The target is an exonuclease domain-containing protein from Vibrio.

Target sequence: MLKSLSNKWFSHPLTRLESVRKSITVEPHWPDSLRQLLAYPLPKLTTPIDTLHYLALDFETTGFNPIDNTILSIGTVPLYGYKIEIESSRHVYLNNQHHINPESAVINHIVPEMLLEGDELDQAMEALFEMMRGKVILVHGAIVEKSFIDHYVKNKYGIKELPVVWIDTLKIEKCLTYIKHGELCRYQLTDVREKHGLPCYPAHNALIDSISCAELFLAQMVNIFGDQRHKVNIDDIFNKKTLPRMDFG

Starting minibinder sequence: MKRRRQALLRVLYRLPGSRRERALATVVPAPKDDAEALEFAREAVGDGRVLGVEYTVLPPPDGDDD

The predicted pose of the binder on its target:
């Protein structure tokens, strides 16, 4: 019998992420929030999802590519026990009115690249690392948030990938949806929320979108697991029979 | 046995000794009426005082028989 060569690899993303976390040599001069984040073990496959702590996260950015763009604001809201703690949400604006001198406008080609990574970004990221500690990160379209965070930690600390668990409500929705007649499904947060019967919020900013993502996650867990969602382990979310096209971020 | 529909419950509340309004959202069985919705809200906030409650009934899970 072929035990195929593919069966010799790590197949589960949490095992890979835990190996990434353990491989990082933590420097004593790194911020306390980052050091504590990296010291916190990732959840086991058998961890019940209603015992996990989540942080729903959304960035407002100037664009999608972290090399050419900046974070304008960060929205977060914690979730535990299928309860979204709306009063504990945070909305932080990054003021990039960094140190441009009118007399130095001639060197704008250099100054803009240097000033996009100012002290306000460092403070925002350190606060975010503190909020992320011990939590699973919820996002809608994780590639943007993950790429900005990974770009930051690579440039600042030499960390190739921040070892946190991502759950992407867009990827979950793609797993739930079939294109039966060749039509393309709409996966924008507003469209997916409407499909799940959730109300429309009139304002769209990083704060509202983080709350909207958290509510969508709850609706998706109801859609997939119903009243059995209290018996669901983290592995059941990543089970290919339940969510066949789910990828970890 | 058929599964009971679920609802997203939103609760506005206040903790004892605090004038600060707080909010949470959670999933509960779809309330039969406003009285049951309020009961779920009280359970969700524990020692808190419910100031308001609203809910949205969610679609049934995928795989329901047609």
């Amino acid at each position: 019998m072929l035990k195929s060569l593919s069966n010799k690899w790590f197949s589960h993303p949490l095992t890979r992420l835990e190996s990434v976390r353990k491989s990082i040599t933590v420097e004593p001069h790194w911020p306390d929030s980052l050091r504590q984040l990296l010291a916190y073990p990732l959840p086991k496959l058998t961890t019940p999802i209603d015992t996990l702590h989540y942080l729903a996260l959304d960035f407002e950015t100037t664009g999608f590519n972290p090399i050419d763009n900046t974070i304008l604001s960060i929205g977060t809201v914690p979730l535990y026990g299928y309860k979204i703690e709306i009063e504990s949400s945070r909305h932080v604006y990054l003021n990039n009115q960094h140190h441009i001198n009118p007399e130095s406008a001639v060197i704008n080609h250099i100054v803009p690249e240097m000033l996009l990574e100012g002290d306000e970004l460092d403070q925002a990221m350190e606060a975010l690392f503190e909020m992320m500690r011990g939590k699973v990160i919820l996002v809608h379209g994780a590639i943007v948030e993950k790429s900005f965070i990974d770009h930051y930690v690579k440039n600042k600390y030499g960390i190739k990938e921040l070892p946190v668990v991502w759950i992407d409500t867009l990827k979950i929705e793609k797993c739930l949806t079939y294109i039966k007649h060749g039509e393309l499904c709409r996966y924008q947060l507003t469209d997916v929320r409407e499909k799940h019967g959730l109300p429309c919020y009139p304002a769209h900013n990083a704060l509202i979108d983080s709350i909207s993502c958290a509510e969508l996650f709850l609706a998706q867990m109801v859609n997939i697991f119903g009243d059995q969602r209290h018996k669901v382990n983290i592995d059941d979310i990543f089970n290919k029979k339940t969510l066949p096209r789910m990828d970890f971020g | 046995m058929k599964r009971r529909r679920q609802a997203l419950l939103r609760v506005l509340y206040r903790l004892p000794g605090s004038r600060r309004e707080r909010a949470l959202a959670t999933v509960v069985p779809a309330p039969k009426d406003d009285a049951e919705a309020l009961e779920f809200a009280r359970e969700a906030v524990g020692d808190g005082r419910v100031l308001g409650v609203e809910y949205t009934v969610l679609p049934p899970p995928d795989g329901d028989d047609d």

Every structure and effect reported here comes from a computer prediction rather than a measurement.

Problem: Binder loop residue Leu58 rests against target Ala219 and Val222, while binder Asp62 hydrogen-bonds to target Asn223. True or false: L58V/D62T is predicted to outperform the starting design, our incumbent.

Solution: False, it is predicted to underperform. Val58 only grazes target His196 and Leu198, and Thr62 only brushes Asn223. Lost packing, the lost hydrogen bond or both may be responsible.

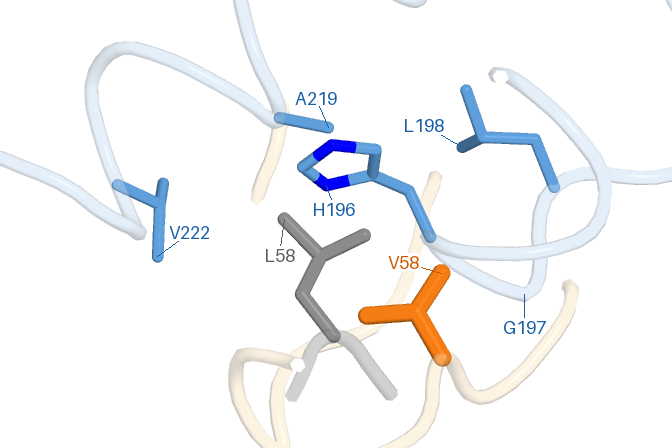
L58V near target His196, Leu198, Ala219 and Val222, with the old side chain gray, the new one orange and target residues blue. Dashes in these pictures mark polar contacts in a single prediction; the text goes by what most predictions agree on, which may be fewer bonds.

Problem: Binder Leu8 lies against target Glu215. In the binder's second strand, Ala23 pairs its backbone with target Ile86 and Glu87, and Val28 makes no lasting contact. Would L8S/A23L/V28D disrupt predicted binding?

Solution: Yes, severely. The binder can no longer be placed reliably. Making two nonpolar strand residues polar may cost packing or stability, but the three effects cannot be separated.

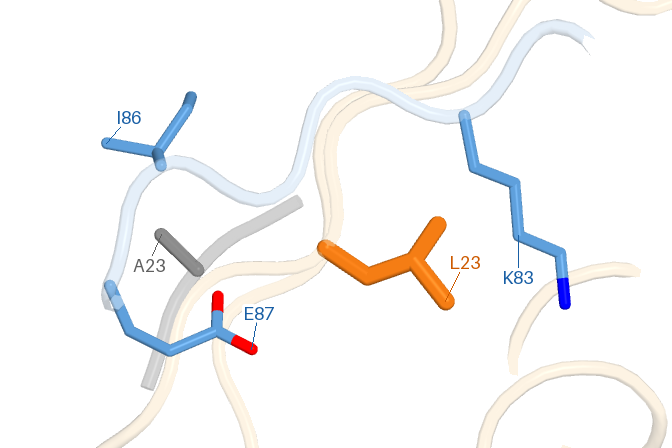
A23L overlaid on the incumbent's pose, with target Lys83, Ile86 and Glu87.

Problem: Binder Arg10 forms a salt bridge with target Glu215, hydrogen-bonds to Tyr201, touches Pro199 and sits near Arg193. Binder Tyr13 and the Ala44 backbone hydrogen-bond to target Glu87 and Lys83, respectively. Verdict on R10E/Y13A/A44S?

Solution: Strongly detrimental in the prediction, with no dependable binding arrangement. Glu10 may repel Glu215, and Ala13 cannot supply tyrosine's hydrogen bond.

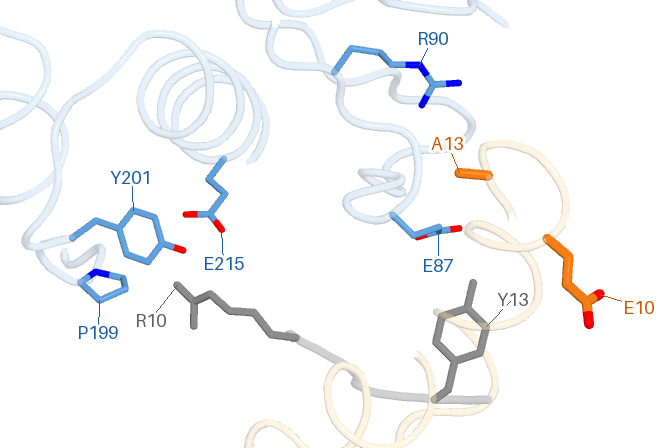
R10E/Y13A overlaid on the incumbent's pose, with target Glu87, Pro199, Tyr201 and Glu215.

Problem: Binder Arg20 hydrogen-bonds to the backbone of target Glu87, beside the pairing made by binder Ala23. Binder Pro60 skims target Asn223. Is R20V/A23L/P60D expected to increase affinity?

Solution: No; a decrease is expected. Leu23 keeps the pairing and reaches target Val106 and Ile110, but neither Val20 nor Asp60 holds a contact. The loop changes may outweigh the added packing.

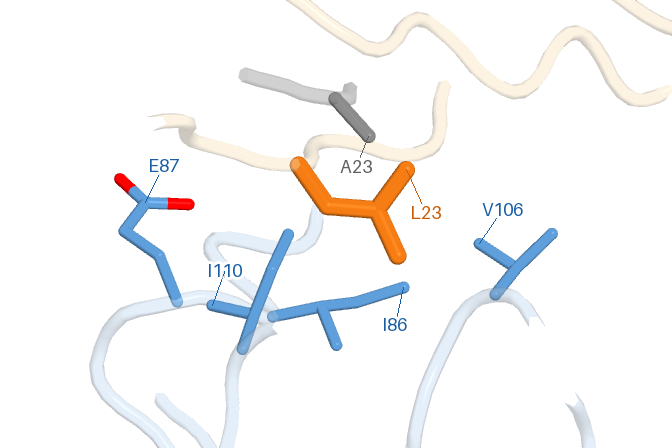
A23L with target Ile86, Glu87, Val106 and Ile110.

Problem: Binder Leu8, Arg22 and Ala23 lean on target Glu215, Glu87 and Ile86, respectively. True or false: L8V/R22L/A23R is predicted to outperform the incumbent.

Solution: False, they are predicted to roughly tie, and the incumbent stays. Val8 meets target Leu198 instead, Leu22 and Arg23 keep their predecessors' contacts, and binder Leu24 reaches target Lys83. Backbone pairing probably tolerates varied side chains here.

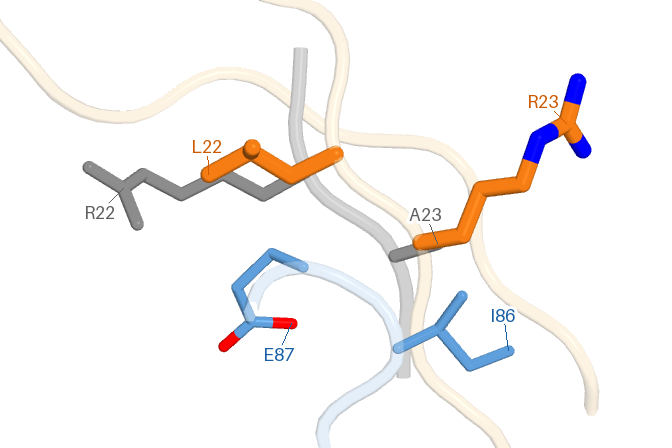
R22L/A23R with target Ile86 and Glu87.

Problem: Binder Leu8, in the first strand, contacts target Glu215. Would L8Y disrupt binding?

Solution: No, predicted binding looks undisturbed, and the incumbent remains. Tyr8 covers target Leu198, Pro199 and Glu215, hydrogen-bonding to the last. Shifts elsewhere, including binder Leu58 leaving target Ala219, may offset these gains.

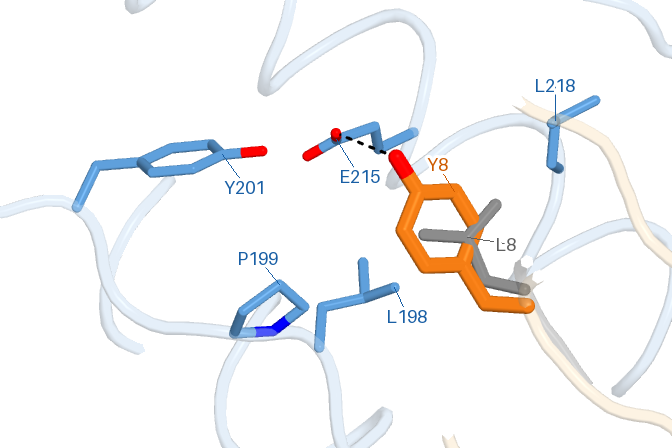
L8Y with target Leu198, Pro199, Tyr201, Glu215 and Leu218.

Problem: L8G removes that same binder side chain from beside target Glu215. Verdict on this mutation?

Solution: Strongly detrimental to predicted binding, leaving the binder's placement uncertain. Glycine offers no side-chain packing, and its flexibility probably weakens the strand.

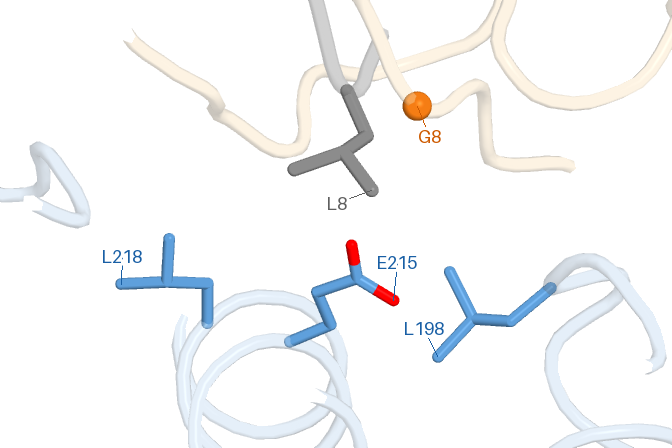
L8G with target Leu198, Glu215 and Leu218.

Problem: Binder Leu8 touches target Glu215, Leu58 touches target Ala219 and Val222, and Pro59 touches target His196. Is L8R/L58D/P59A expected to increase affinity?

Solution: No; a large decrease is expected, and no convincing complex emerges. Charges are plausibly costly where the leucines packed, although losing the rigid proline may contribute.

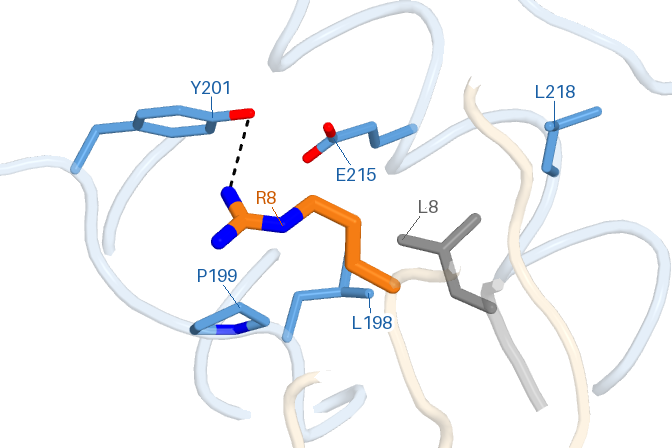
L8R with target Leu198, Pro199, Tyr201, Glu215 and Leu218.

Problem: Thr56, in the binder's third strand, grazes target Gly197 and Pro199, and binder Pro60 grazes target Asn223. True or false: T56F/P60T is predicted to outperform the incumbent.

Solution: True, and it becomes the incumbent. Phe56 packs against Pro199, while Thr60 still only skims Asn223. Binder Leu8, Arg10 and Leu24 gain packing against target Leu198, Tyr201 and Lys83, respectively. Aromatic rings sit well against proline, making Phe56 the likelier contributor, though it is not tested alone.

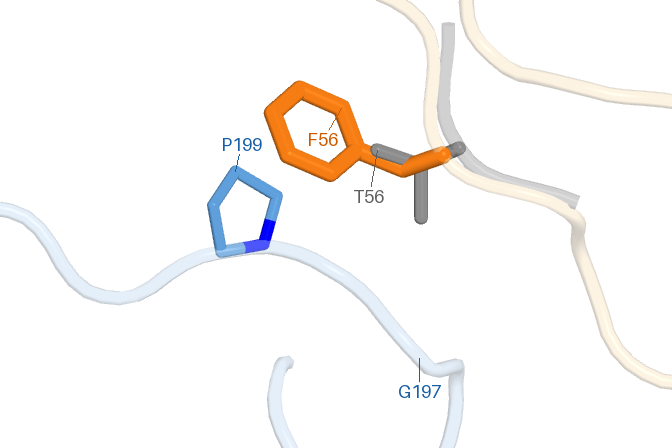
T56F with target Gly197 and Pro199.

Problem: Binder Tyr13 hydrogen-bonds to target Glu87, and binder Leu58 covers target Ala219 and Val222. Would Y13H/L58Q disrupt binding?

Solution: Yes, predicted binding falls sharply. His13 holds no contact. Gln58 touches Ala219 and hydrogen-bonds to its backbone but loses Val222. A polar amide may suit this nonpolar helix surface poorly, and the missing Glu87 bond may add to the cost.

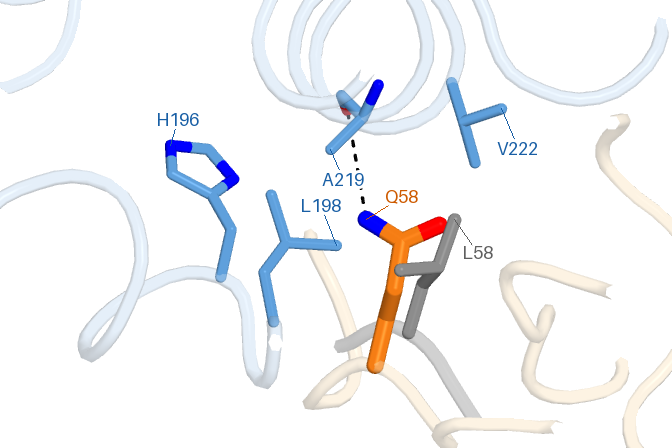
L58Q with target His196, Leu198, Ala219 and Val222.

Problem: Binder Leu8 now contacts target Leu198 and Glu215, while binder Leu58 still meets target Ala219 and Val222. Verdict on L8M/L58A?

Solution: Strongly detrimental, as modelled. Met8 keeps both contacts, but Ala58 only brushes target His196 and Gly197. Binder Tyr13 and Ala23 lose hydrogen bonds to target Glu87, which gains a salt bridge from binder Arg22. Alanine's short reach is a likely cause, though not an isolated one.

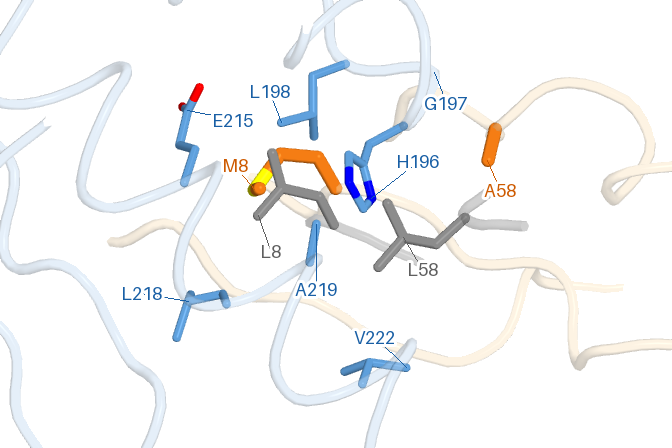
L8M/L58A with target His196, Leu198, Glu215, Ala219 and Val222.

Problem: In the incumbent binder, Arg3 makes no lasting contact, Arg20 lightly touches target Glu87 and Ile110, and Arg22 rests on that glutamate. Is R3K/R20W/R22Y expected to increase affinity?

Solution: No; a decrease is expected. Lys3 and Trp20 find no steady partner. Tyr22 still touches Glu87, but binder Ala23 loses its backbone pairing with that residue. Removing two positive charges near a glutamate may be unfavorable.

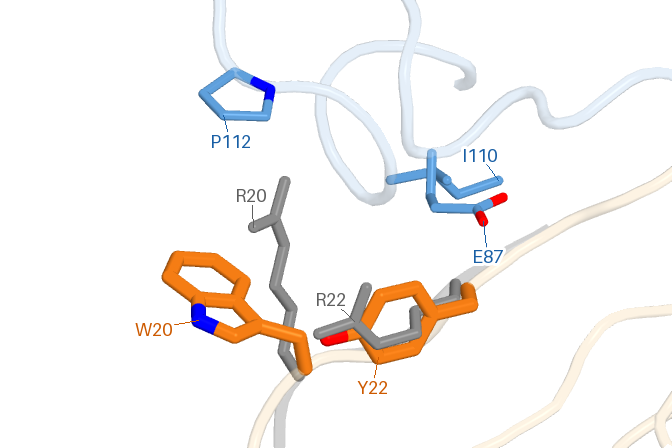
R20W/R22Y with target Glu87, Ile110 and Pro112.

Problem: Binder Gln6 touches target Val222 and hydrogen-bonds to target Arg229. Binder Ala7 has no stable contact, and Ala25 pairs its backbone with target Ile84. True or false: Q6W/A7Y/A25F is predicted to outperform the incumbent.

Solution: False, a near tie is predicted, so the incumbent stays. Trp6 adds target Gly226 and Asp227, Tyr7 remains unengaged, and Phe25 adds target Ile86, Ile211 and Glu215. Losses may cancel these gains: the Arg229 hydrogen bond disappears, binder Leu58 leaves Val222, and binder Ala23 stops pairing with target Glu87.

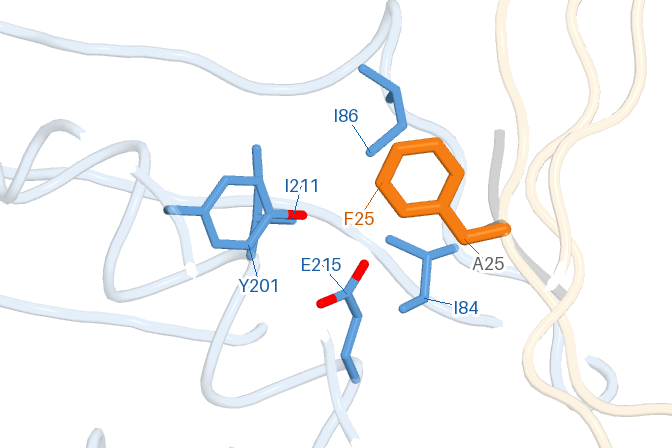
A25F with target Ile84, Ile86, Ile211 and Glu215.

Problem: Asp62, near the binder's end, has no lasting target contact in the incumbent. Would D62I disrupt binding?

Solution: No, it enhances predicted binding and is carried forward. Ile62 packs against target Asn223 and Ile224 and pairs its backbone with Asn223, while binder Pro61 reaches target Gly226. The nonpolar side chain probably helps settle this loop onto the target.

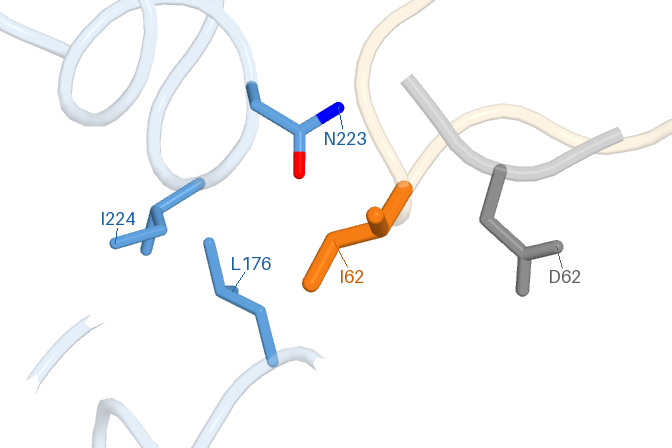
D62I with target Leu176, Asn223 and Ile224.

Problem: Binder Arg10 bonds to target Tyr201 and Glu215 but lies near the target's positive Arg193. Binder Phe40 has no steady contact, and the Ala44 backbone hydrogen-bonds to target Lys83. Verdict on R10Q/F40H/A44V?

Solution: Beneficial in the prediction, so all three mutations are kept. Gln10 hydrogen-bonds to Tyr201 and Glu215, His40 stays unengaged, and Val44 only grazes Lys83. Neutral glutamine may preserve the polar contacts while relieving repulsion from Arg193, though its share of the gain is unknown.

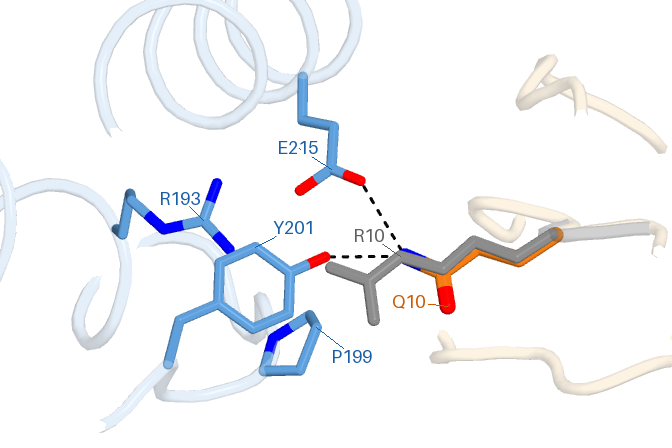
R10Q with target Arg193, Pro199, Tyr201 and Glu215.

The best design overall carries R10Q/F40H/A44V/T56F/P60T/D62I. Its interface is modelled with confidence, and it is predicted to bind far better than the start.

Final sequence: MKRRRQALLQVLYRLPGSRRERALATVVPAPKDDAEALEHAREVVGDGRVLGVEYFVLPTPIGDDD

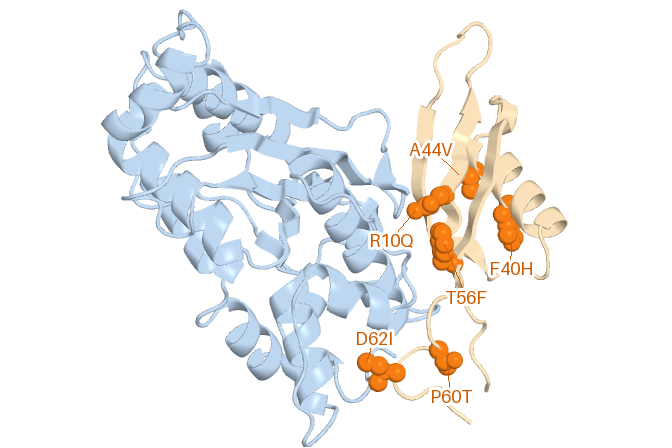
The final complex, with the target pale blue, the binder pale orange and side chains that differ from the start as orange spheres.

For this target, the predictions favor a binder strand whose positions 23 and 25 pair backbones with target Ile84, Ile86 and Glu87, supported by nonpolar packing. Binder Val27 covers target Leu218 and Val222, and Leu58 covers target Ala219 and Val222. Every variant replacing Leu58 fares worse, though each includes other mutations. Binder position 8 appears to need a side chain that packs near target Leu198 or Glu215, as leucine, valine and tyrosine do. Isoleucine at binder position 62 helps on its own.

Less certainly, the predictions favor an aromatic ring at binder position 56 against target Pro199, a neutral hydrogen-bonding side chain at 10 beside target Tyr201 and Glu215, and tyrosine at 13 for target Glu87. They argue against glycine at binder position 8 and, from combined mutations, against a negative charge at 10 or small or polar residues at 58. Added bulk brings no predicted gain in the variants where it comes with the loss of existing contacts.